# Side-chain swaps in a minibinder against a probable 2-phosphosulfolactate phosphatase

The target was a probable 2-phosphosulfolactate phosphatase from Actinomycetota.

Target sequence: MRVHVAFTPAEAADASVGIVVDVLRATSTIAQAIASGYRRVYCCAEIDEARTLREQLGEGLLGGERSAVKIEGFDVGASPREFVGEPRAETVIFSTTNGTRAILEAAARCEEVLLGSLLNLEAVARAARERGEDVTLLCAGFQGTFALDDAYCAGRIVQLLGGEPSDSAKAADAIARAWPDAHEALLERTYGPPGLEEDIAFCAQVSVLDVVPRLARMVDSAAEITS

Starting binder: MTLSEVMEMARQSPSPGIQALLYVFEQQMAGFKKKIEEAKEEDDDDDDEDDEEELEELEKRYQNFELTMILIVIKVEEQEEEEEEEN

This is the structural model for those sequences.
């Protein structure tokens, strides 16, 4: 089992399994929503796509943010904490540019696409390891650039997969070992909007969810994610 | 420490983890520079103010990436020194 890490979507490699990582906050939020009982999550890059999809479906909770601010007219922001508790709809329609781009790139390169975070760390690693086939970990990054939080989570997954790591996977492993405490690793990011301290603490929880969100299909330009 | 000093230290390290990081950092730097060049080409073809703001944001993120690389190398070396002391 070969293991590759793409620190941005442009570095994706062909594999049987792709694991998309967007720790702060997209894949963490999706994992929490699925764990709470939402039946499906759609990821849309554009705000208008999300609104159109809700009109077409006739139901759904609109979620998302731009620069840490909830999108005007949406029901919720992007915090995973907003999805704790009983579902308020069957469906979440989530607007994210980085996460959607990463999912689409993984879908173009991989037979199966899983979504990983620290929250479902062991669950996603176990699902990929049970296939026993080549794995590409795909970091969404921050606007197409390297993101330490994603790289750290990817490194944590590399440690659980075993197999034969590429140079990029060895680098991710080294990053993961450098911060034994996930919360400290997430606090070290040097980019992105301020004011996410509570979400950083939430997303730093390790293996508290036992779900494996995966790409089921595309609906127009939206990625449908289910358990 | 500057990025130049960090890269020189990385080249001299016997650590397999540091050598893997050096390889990745060089690729990431090349990728950043490619994105910046692509943004400059769009700005030259279109005087759209949004394109100029995108370029400034990319350049700021490259500066932040340099700080991140410095941090990562320092942390990896600190962790490896702690592991050696425990053995």
């Amino acid at each position: 089992m070969r293991v590759h890490v793409a620190f941005t979507p442009a570095e994706a490699a062909d594999a049987s399994v792709g694991i998309v990582v967007d720790v702060l906050r997209a894949t963490s939020t999706i994992a929490q929503a699925i764990a709470s009982g939402y039946r499906r999550v759609y990821c849309c890059a554009e705000i208008d796509e999300a609104r159109t999809l809700r009109e077409q479906l006739g139901e759904g909770l609109l979620g998302g943010e731009r620069s840490a601010v909830k999108i005007e007219g949406f029901d919720v922001g992007a915090s995973p904490r907003e999805f704790v508790g009983e579902p308020r709809a069957e469906t979440v329609i989530f607007s994210t540019t980085n996460g959607t781009r990463a999912i689409l790139e993984a879908a173009a390169r991989c037979e199966e696409v899983l979504l990983g975070s620290l929250l479902n760390l062991e669950a996603v690693a176990r699902a990929a390891r049970e296939r026993g086939e080549d794995v590409t970990l795909l970091c969404a990054g921050f606007q197409g650039t390297f993101a330490l939080d994603d790289a750290y989570c990817a490194g944590r997954i590399v440690q659980l997969l075993g197999g034969e790591p590429s140079d990029s996977a060895k680098a991710a492993d080294a990053i993961a070992r450098a911060w034994p405490d996930a919360h400290e690793a997430l606090l070290e990011r040097t980019y992105g909007p301020p004011g996410l301290e509570e979400d950083i603490a939430f997303c730093a929880q390790v293996s508290v969810l036992d779900v494996v969100p995966r790409l089921a299909r595309m609906v127009d330009s939206a990625a449908e994610i289910t358990s | 420490m500057t990025l130049s000093e960090v890269m020189e230290m990385a080249r001299q390290s016997p650590s397999p983890g540091i050598q893997a990081l050096l390889y990745v950092f060089e690729q990431q730097m090349a990728g950043f520079k490619k994105k910046i060049e692509e943004a400059k080409e769009e700005d030259d073809d279109d005087d759209d103010e949004d394109d100029e703001e995108e370029l400034e944001e990319l350049e700021k993120r490259y500066q932040n990436f340099e700080l991140t690389m410095i941090l990562i190398v320092i942390k990896v070396e600190e962790q490896e020194e702690e592991e050696e002391e425990e053995n």

All structures and binding effects below were computed, so they are plausible estimates rather than measurements.

## 1. F65I, L71N, K75Y

In the starting binder, the first reference, Phe65 touched target Phe146, Leu71 touched target Trp179 and Glu188, and Lys75 touched target Trp179. According to the prediction, this design bound far worse. It had no reliable placement on the target. Polar asparagine may have been a poor substitute for leucine against the tryptophan ring.

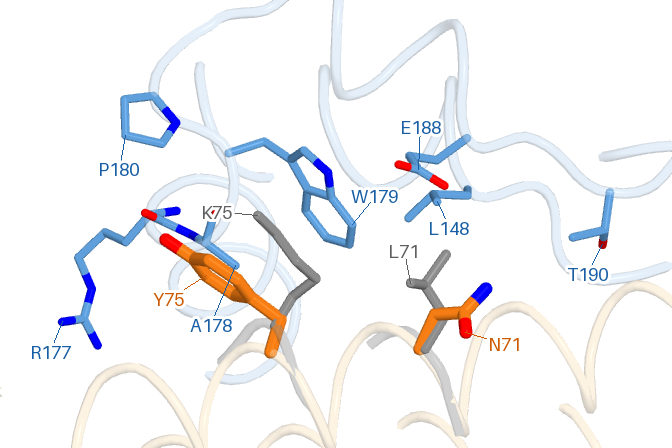
K75Y and L71N overlaid on the earlier pose near target Trp179 and Glu188, with old side chains gray, new ones orange and target residues blue. The close-ups each come from a single predicted structure, whose polar contacts are dashed; the description keeps to bonds found in a majority of the models.

## 2. Q19H, Q28H, N64G

Binder Gln19 had no stable contact, while Gln28 hydrogen-bonded to target Glu11 and Asn64 to target Thr190. Relative to the reference, predicted binding was essentially unchanged, so the reference stayed. His19 remained free, His28 kept the Glu11 bond and reached target Phe146, and Gly64 still bonded to Thr190 through its backbone. Preserving both links probably made the swaps tolerable.

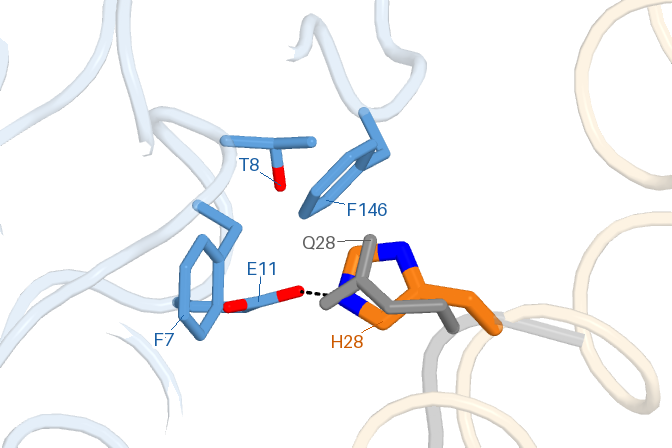
Q28H beside target Glu11 and Phe146.

## 3. A20Y, F65I, L71I

Binder Ala20 sat against target Lys170 and Ala171, Phe65 against Phe146, and Leu71 against Trp179 and Glu188. With these swaps applied, predicted binding went up, and this design became the reference. Tyr20 spanned target Phe7, Asp167, Ser168 and Ala171, Ile65 met target Thr145, and Ile71 stayed on Trp179. Binder Gln28 also gained a bond to the Phe146 backbone. The tyrosine plausibly covered surface that alanine could not, although no swap was tested alone.

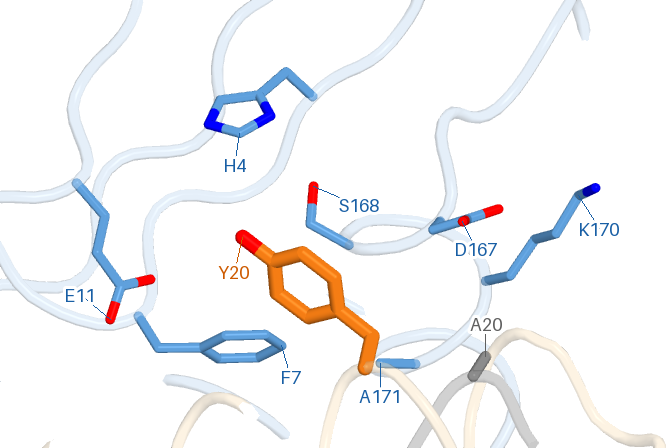
A20Y among target Phe7, Asp167, Ser168 and Ala171.

## 4. G17N, R61A, I72V

Binder Gly17 grazed target Asp167, Lys170 and Ala171, Arg61 hydrogen-bonded to target Gln143, and Ile72 touched target Phe146, Leu148, Ile175 and Trp179. Modelled binding rose with these swaps, which were carried into a new reference. Asn17 rested on target Ala171 and Ala174, Ala61 only brushed Thr145, and Val72 retained Leu148 and Ile175. The added packing at position 17 may have helped, but the contacts did not fully explain the gain.

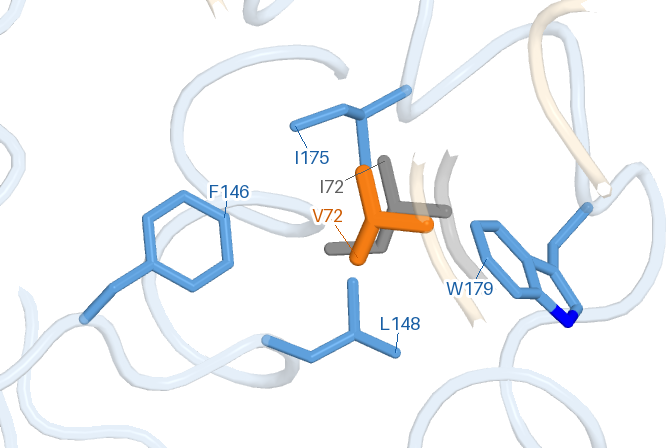
I72V facing target Phe146, Leu148, Ile175 and Trp179.

## 5. F25V, N64I, I71F

Binder Phe25 contacted target Phe146, Asn64 contacted target Thr190 and Tyr191, and Ile71 contacted Trp179 and Glu188. The swaps severely undermined the predicted interaction, and no dependable complex emerged. Lost aromatic packing at position 25 or crowding at 64 and 71 could have been responsible.

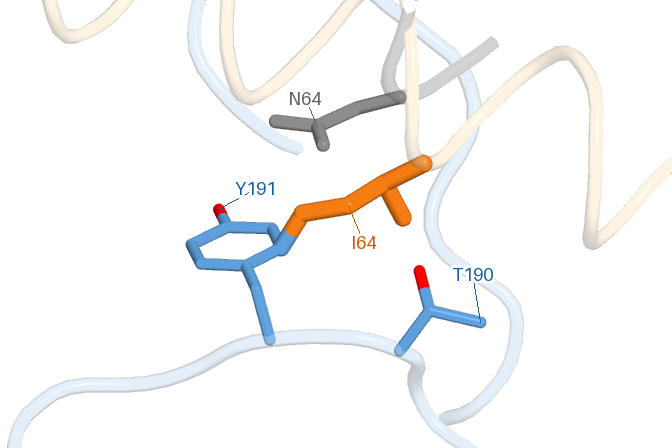
N64I next to target Thr190 and Tyr191.

## 6. Q27K, Q28H, Q79H

Binder Gln27 had no lasting contact, Gln28 engaged target Thr145 and Phe146, and Gln79 lay against target Arg177 and Ala178. The design was predicted to bind about as well as the reference and was not adopted. Lys27 stayed free, both histidines kept the glutamines' contacts, and His28 added a bond to target Glu11. Histidine, similarly polar, apparently did the same job.

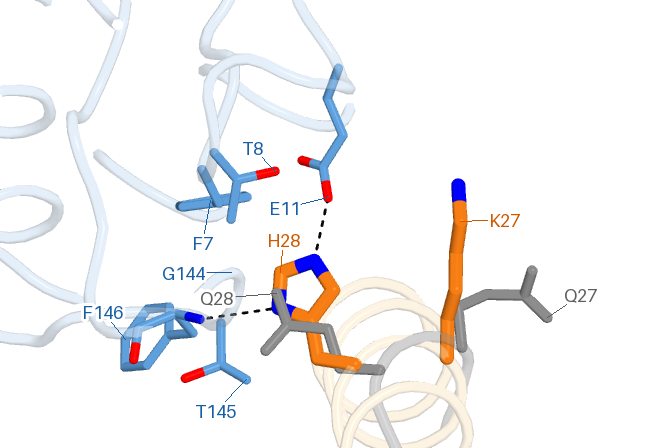
Q28H and Q27K with target Glu11, Thr145 and Phe146.

## 7. L21W, Q79N, E80Q

Binder Leu21 sat on target Ala171 and Ile175, Gln79 touched Arg177 and Ala178, and Glu80 skimmed Ala174 and Arg177. Against the reference, computed binding deteriorated sharply. Trp21 additionally reached target Phe7 and Phe146, but Asn79 kept only Ala178 and Gln80 lost contact. Binder Asn17, Val72 and Val76 each lost a partner, suggesting that the large ring wedged the surfaces apart.

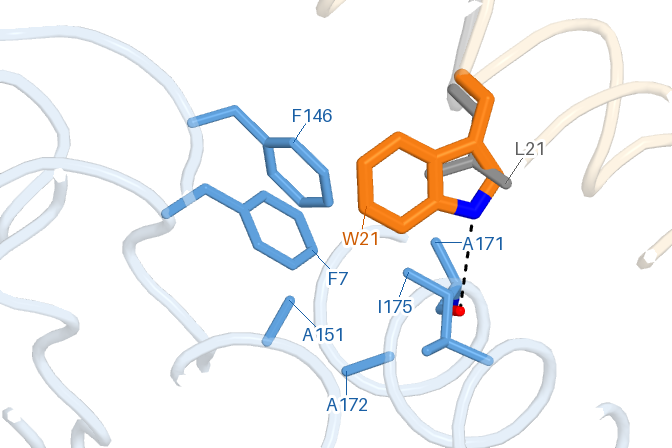
L21W among target Phe7, Phe146, Ala171 and Ile175.

## 8. T68V, I71K, K75W

Binder Thr68 touched target Phe146 and hydrogen-bonded to Thr190, Ile71 touched Trp179 and Glu188, and Lys75 touched Ala178 and Trp179. Once the swaps were made, expected binding fell steeply. The binding pose was uncertain. Valine lacks threonine's hydroxyl and lysine put a charge at a hydrophobic contact, so either could have contributed.

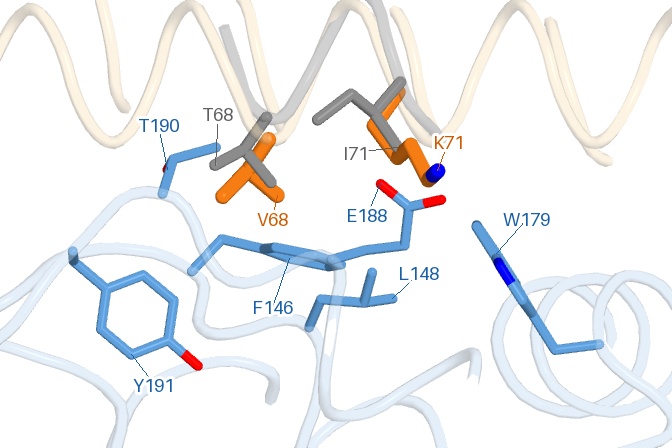
T68V and I71K overlaid on the earlier pose near target Phe146, Trp179 and Thr190.

## 9. V24A, T68D, V72L

Binder Val24 contacted target Phe7, Thr68 contacted Phe146 and Thr190, and Val72 contacted Leu148 and Ile175. Predicted binding dropped far below the reference, with no credible pose. Alanine may have left a gap, and aspartate may have been costly to bury beside the Phe146 ring.

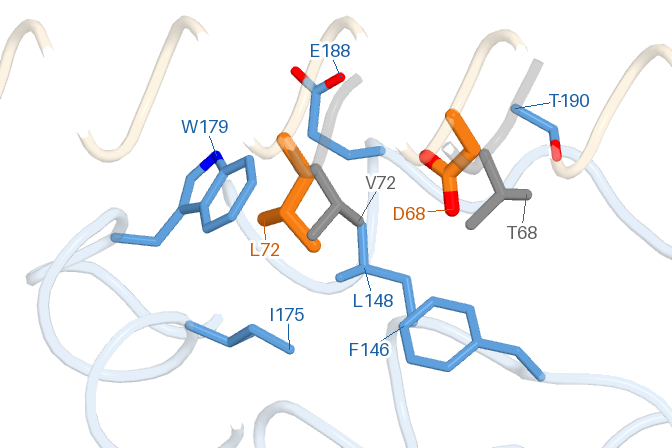
V72L and T68D near target Phe146, Leu148, Ile175 and Thr190.

## 10. N64K, K75V, E80W

Binder Asn64 met target Thr190 and Tyr191, Lys75 met Ala178 and Trp179, and Glu80 lightly touched Ala174 and Arg177. These swaps greatly weakened the modelled interaction, and the binder could not be placed reliably. Lysine may have been too long for position 64, though the cause was unresolved.

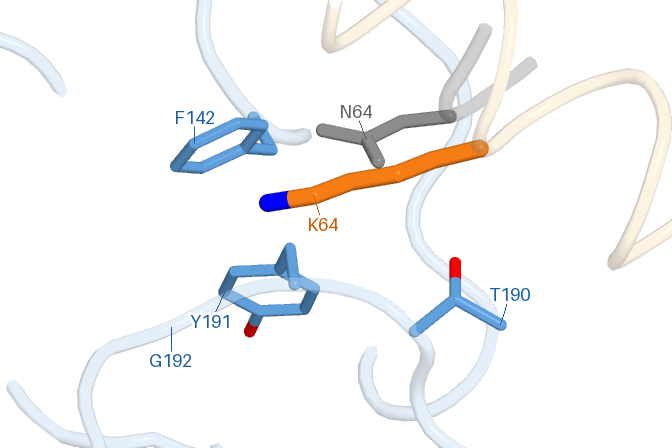
N64K beside target Thr190 and Tyr191.

## 11. N64S, K75S, E83K

Binder Asn64 engaged target Thr190 and Tyr191, Lys75 lay along Ala178 and Trp179, and Glu83 formed a salt bridge with target Arg177. According to the prediction, the design bound worse than the reference. Ser64 added bonds to Thr190 but left Tyr191, and Ser75 kept only Trp179. Lys83 brought a positive charge close to Arg177, and that repulsion, together with reduced packing, probably outweighed the new bonds.

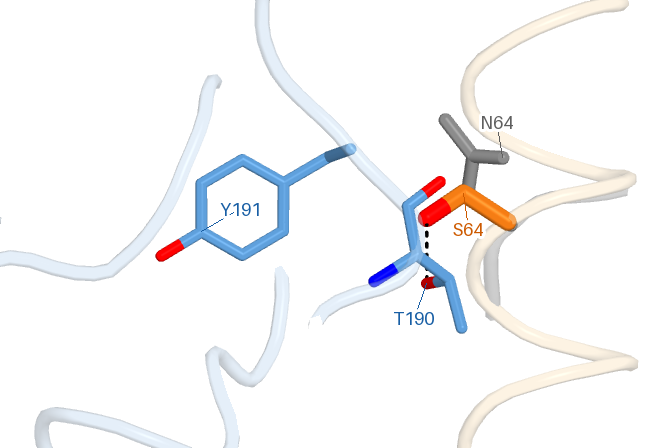
N64S with target Thr190 and Tyr191.

## 12. N64L, V76F, E83Y

Binder Asn64 adjoined target Thr190 and Tyr191, Val76 sat on Ala174 and Ile175, and Glu83 paired with Arg177. Relative to the reference, predicted binding deteriorated greatly, leaving no trustworthy complex. Phenylalanine may not have fitted against the target helix, and leucine may have suited position 64 poorly.

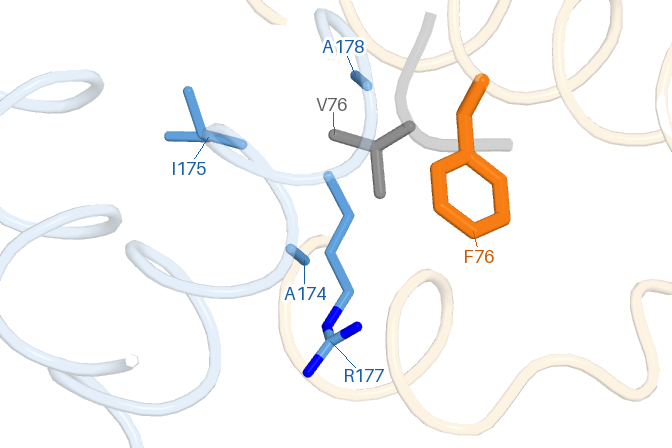
V76F facing target Ala174, Ile175 and Ala178.

## 13. Y20L, K75I, E83T

Binder Tyr20 covered target Phe7, Asp167, Ser168 and Ala171, Lys75 touched Ala178 and Trp179, and Glu83 paired with Arg177. With the swaps in place, computed binding declined heavily. Leu20 exchanged Phe7 and Ser168 for target Lys170, Ile75 kept both partners, and Thr83 made no stable contact. Losing the broad tyrosine ring was a plausible cause.

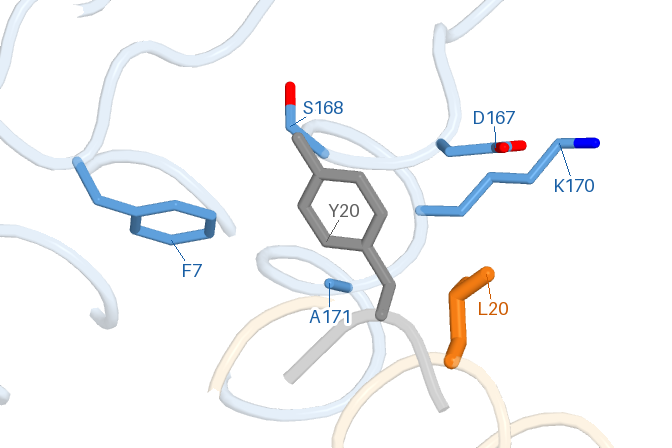
Y20L near target Phe7, Asp167, Lys170 and Ala171.

## 14. Y20I, A61I, I71Q

Binder Tyr20 touched target Phe7, Asp167, Ser168 and Ala171, Ala61 brushed Thr145, and Ile71 rested on Trp179 and Glu188. Expected binding went down by a wide margin. Ile20 shifted much as leucine had, Ile61 reached target Gln143 and Thr145, and Gln71 left Trp179. Weaker packing at positions 20 and 71 likely outweighed the additions at 61.

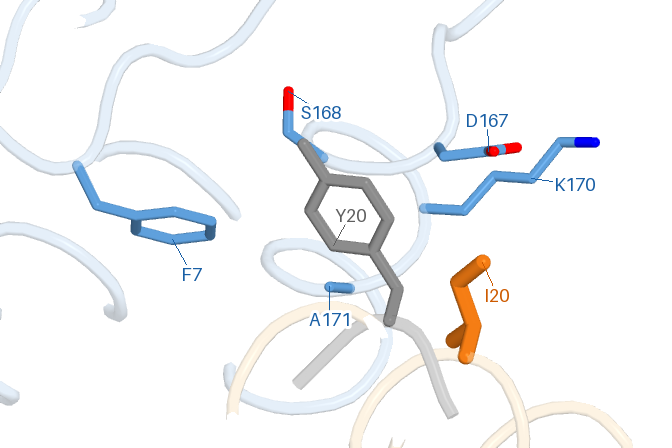
Y20I beside target Phe7, Asp167, Lys170 and Ala171.

## 15. T68N, K75Y, E83Y

Binder Thr68 engaged target Phe146 and Thr190, Lys75 touched Ala178 and Trp179, and Glu83 paired with Arg177. The swaps left the predicted interaction largely undisturbed, and the reference was retained. Asn68 bonded to Thr190 and the Phe146 backbone, Tyr75 touched Trp179 and bonded to target Glu188, and Tyr83 had no stable partner. The salt bridge thus seemed dispensable here. With K75Y tolerated here and F65I in design 3, L71N became the likeliest problem in design 1.

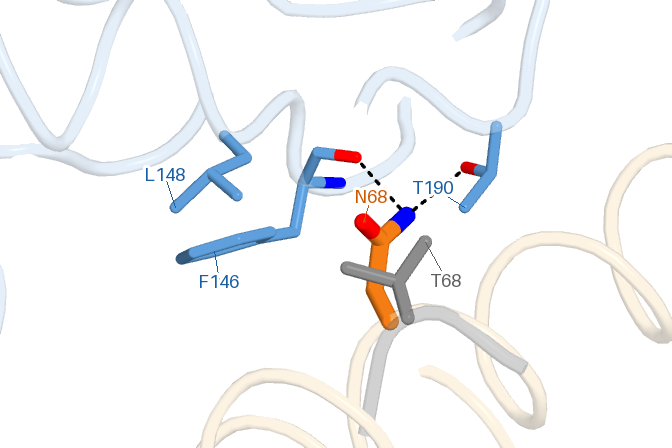
T68N with target Phe146, Leu148 and Thr190.

## 16. V24A, I71F, V72E

Binder Val24 touched target Phe7, Ile71 touched Trp179 and Glu188, and Val72 touched Leu148 and Ile175. The design was predicted to bind far worse than the reference, and its placement was unreliable. Burying glutamate among hydrophobic residues was probably costly, although V24A and I71F had each appeared in another sharply weaker design.

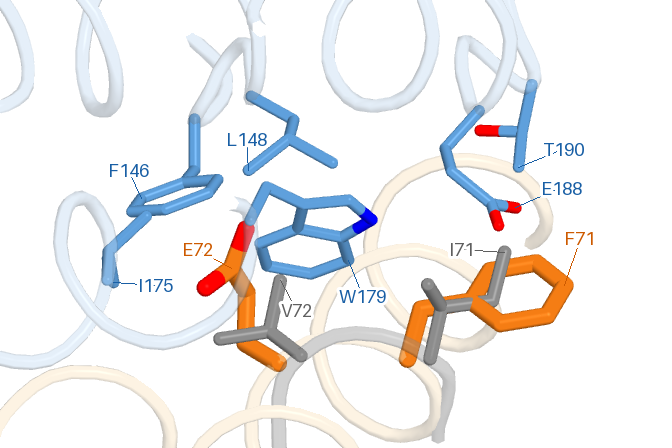
V72E and I71F overlaid on the earlier pose near target Leu148, Ile175 and Trp179.

## The best design and what the target favors

Design 4 was the best overall, carrying G17N, A20Y, R61A, F65I, L71I and I72V. It had a confidently modelled interface and was predicted to bind far better than the start.

Final binder: MTLSEVMEMARQSPSPNIQYLLYVFEQQMAGFKKKIEEAKEEDDDDDDEDDEEELEELEKAYQNIELTMIIVVIKVEEQEEEEEEEN

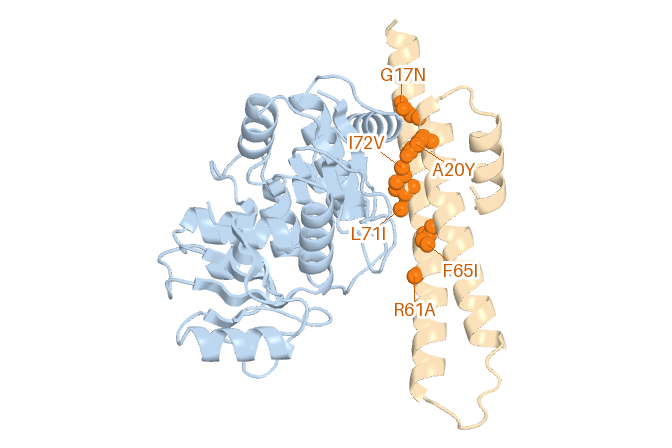
The final complex, with the target pale blue, the binder pale orange and side chains changed from the start shown as orange spheres.

Because swaps came in groups, single-position preferences remain inferences. On the binder's second helix, the predictions favored tyrosine at 20 across target Asp167, Ser168 and Ala171, with Asn17 and Leu21 against the same target helix. They also favored keeping Val24 on target Phe7 and Phe25 on Phe146, with glutamine or histidine at 28.

On the third helix, they favored compact aliphatic residues: isoleucine or leucine at 71 against target Trp179, and valine at 72 and 76 around target Ile175. Near target Thr190, position 68 suited a neutral hydrogen-bonding residue, threonine or asparagine, and 64 accepted asparagine or glycine. Lysine or tyrosine served at 75.

The predictions argued against polar, charged or aromatic residues at 71, glutamate at 72, large rings at 21 and 76, bulkier side chains at 64, and a positive charge facing target Arg177.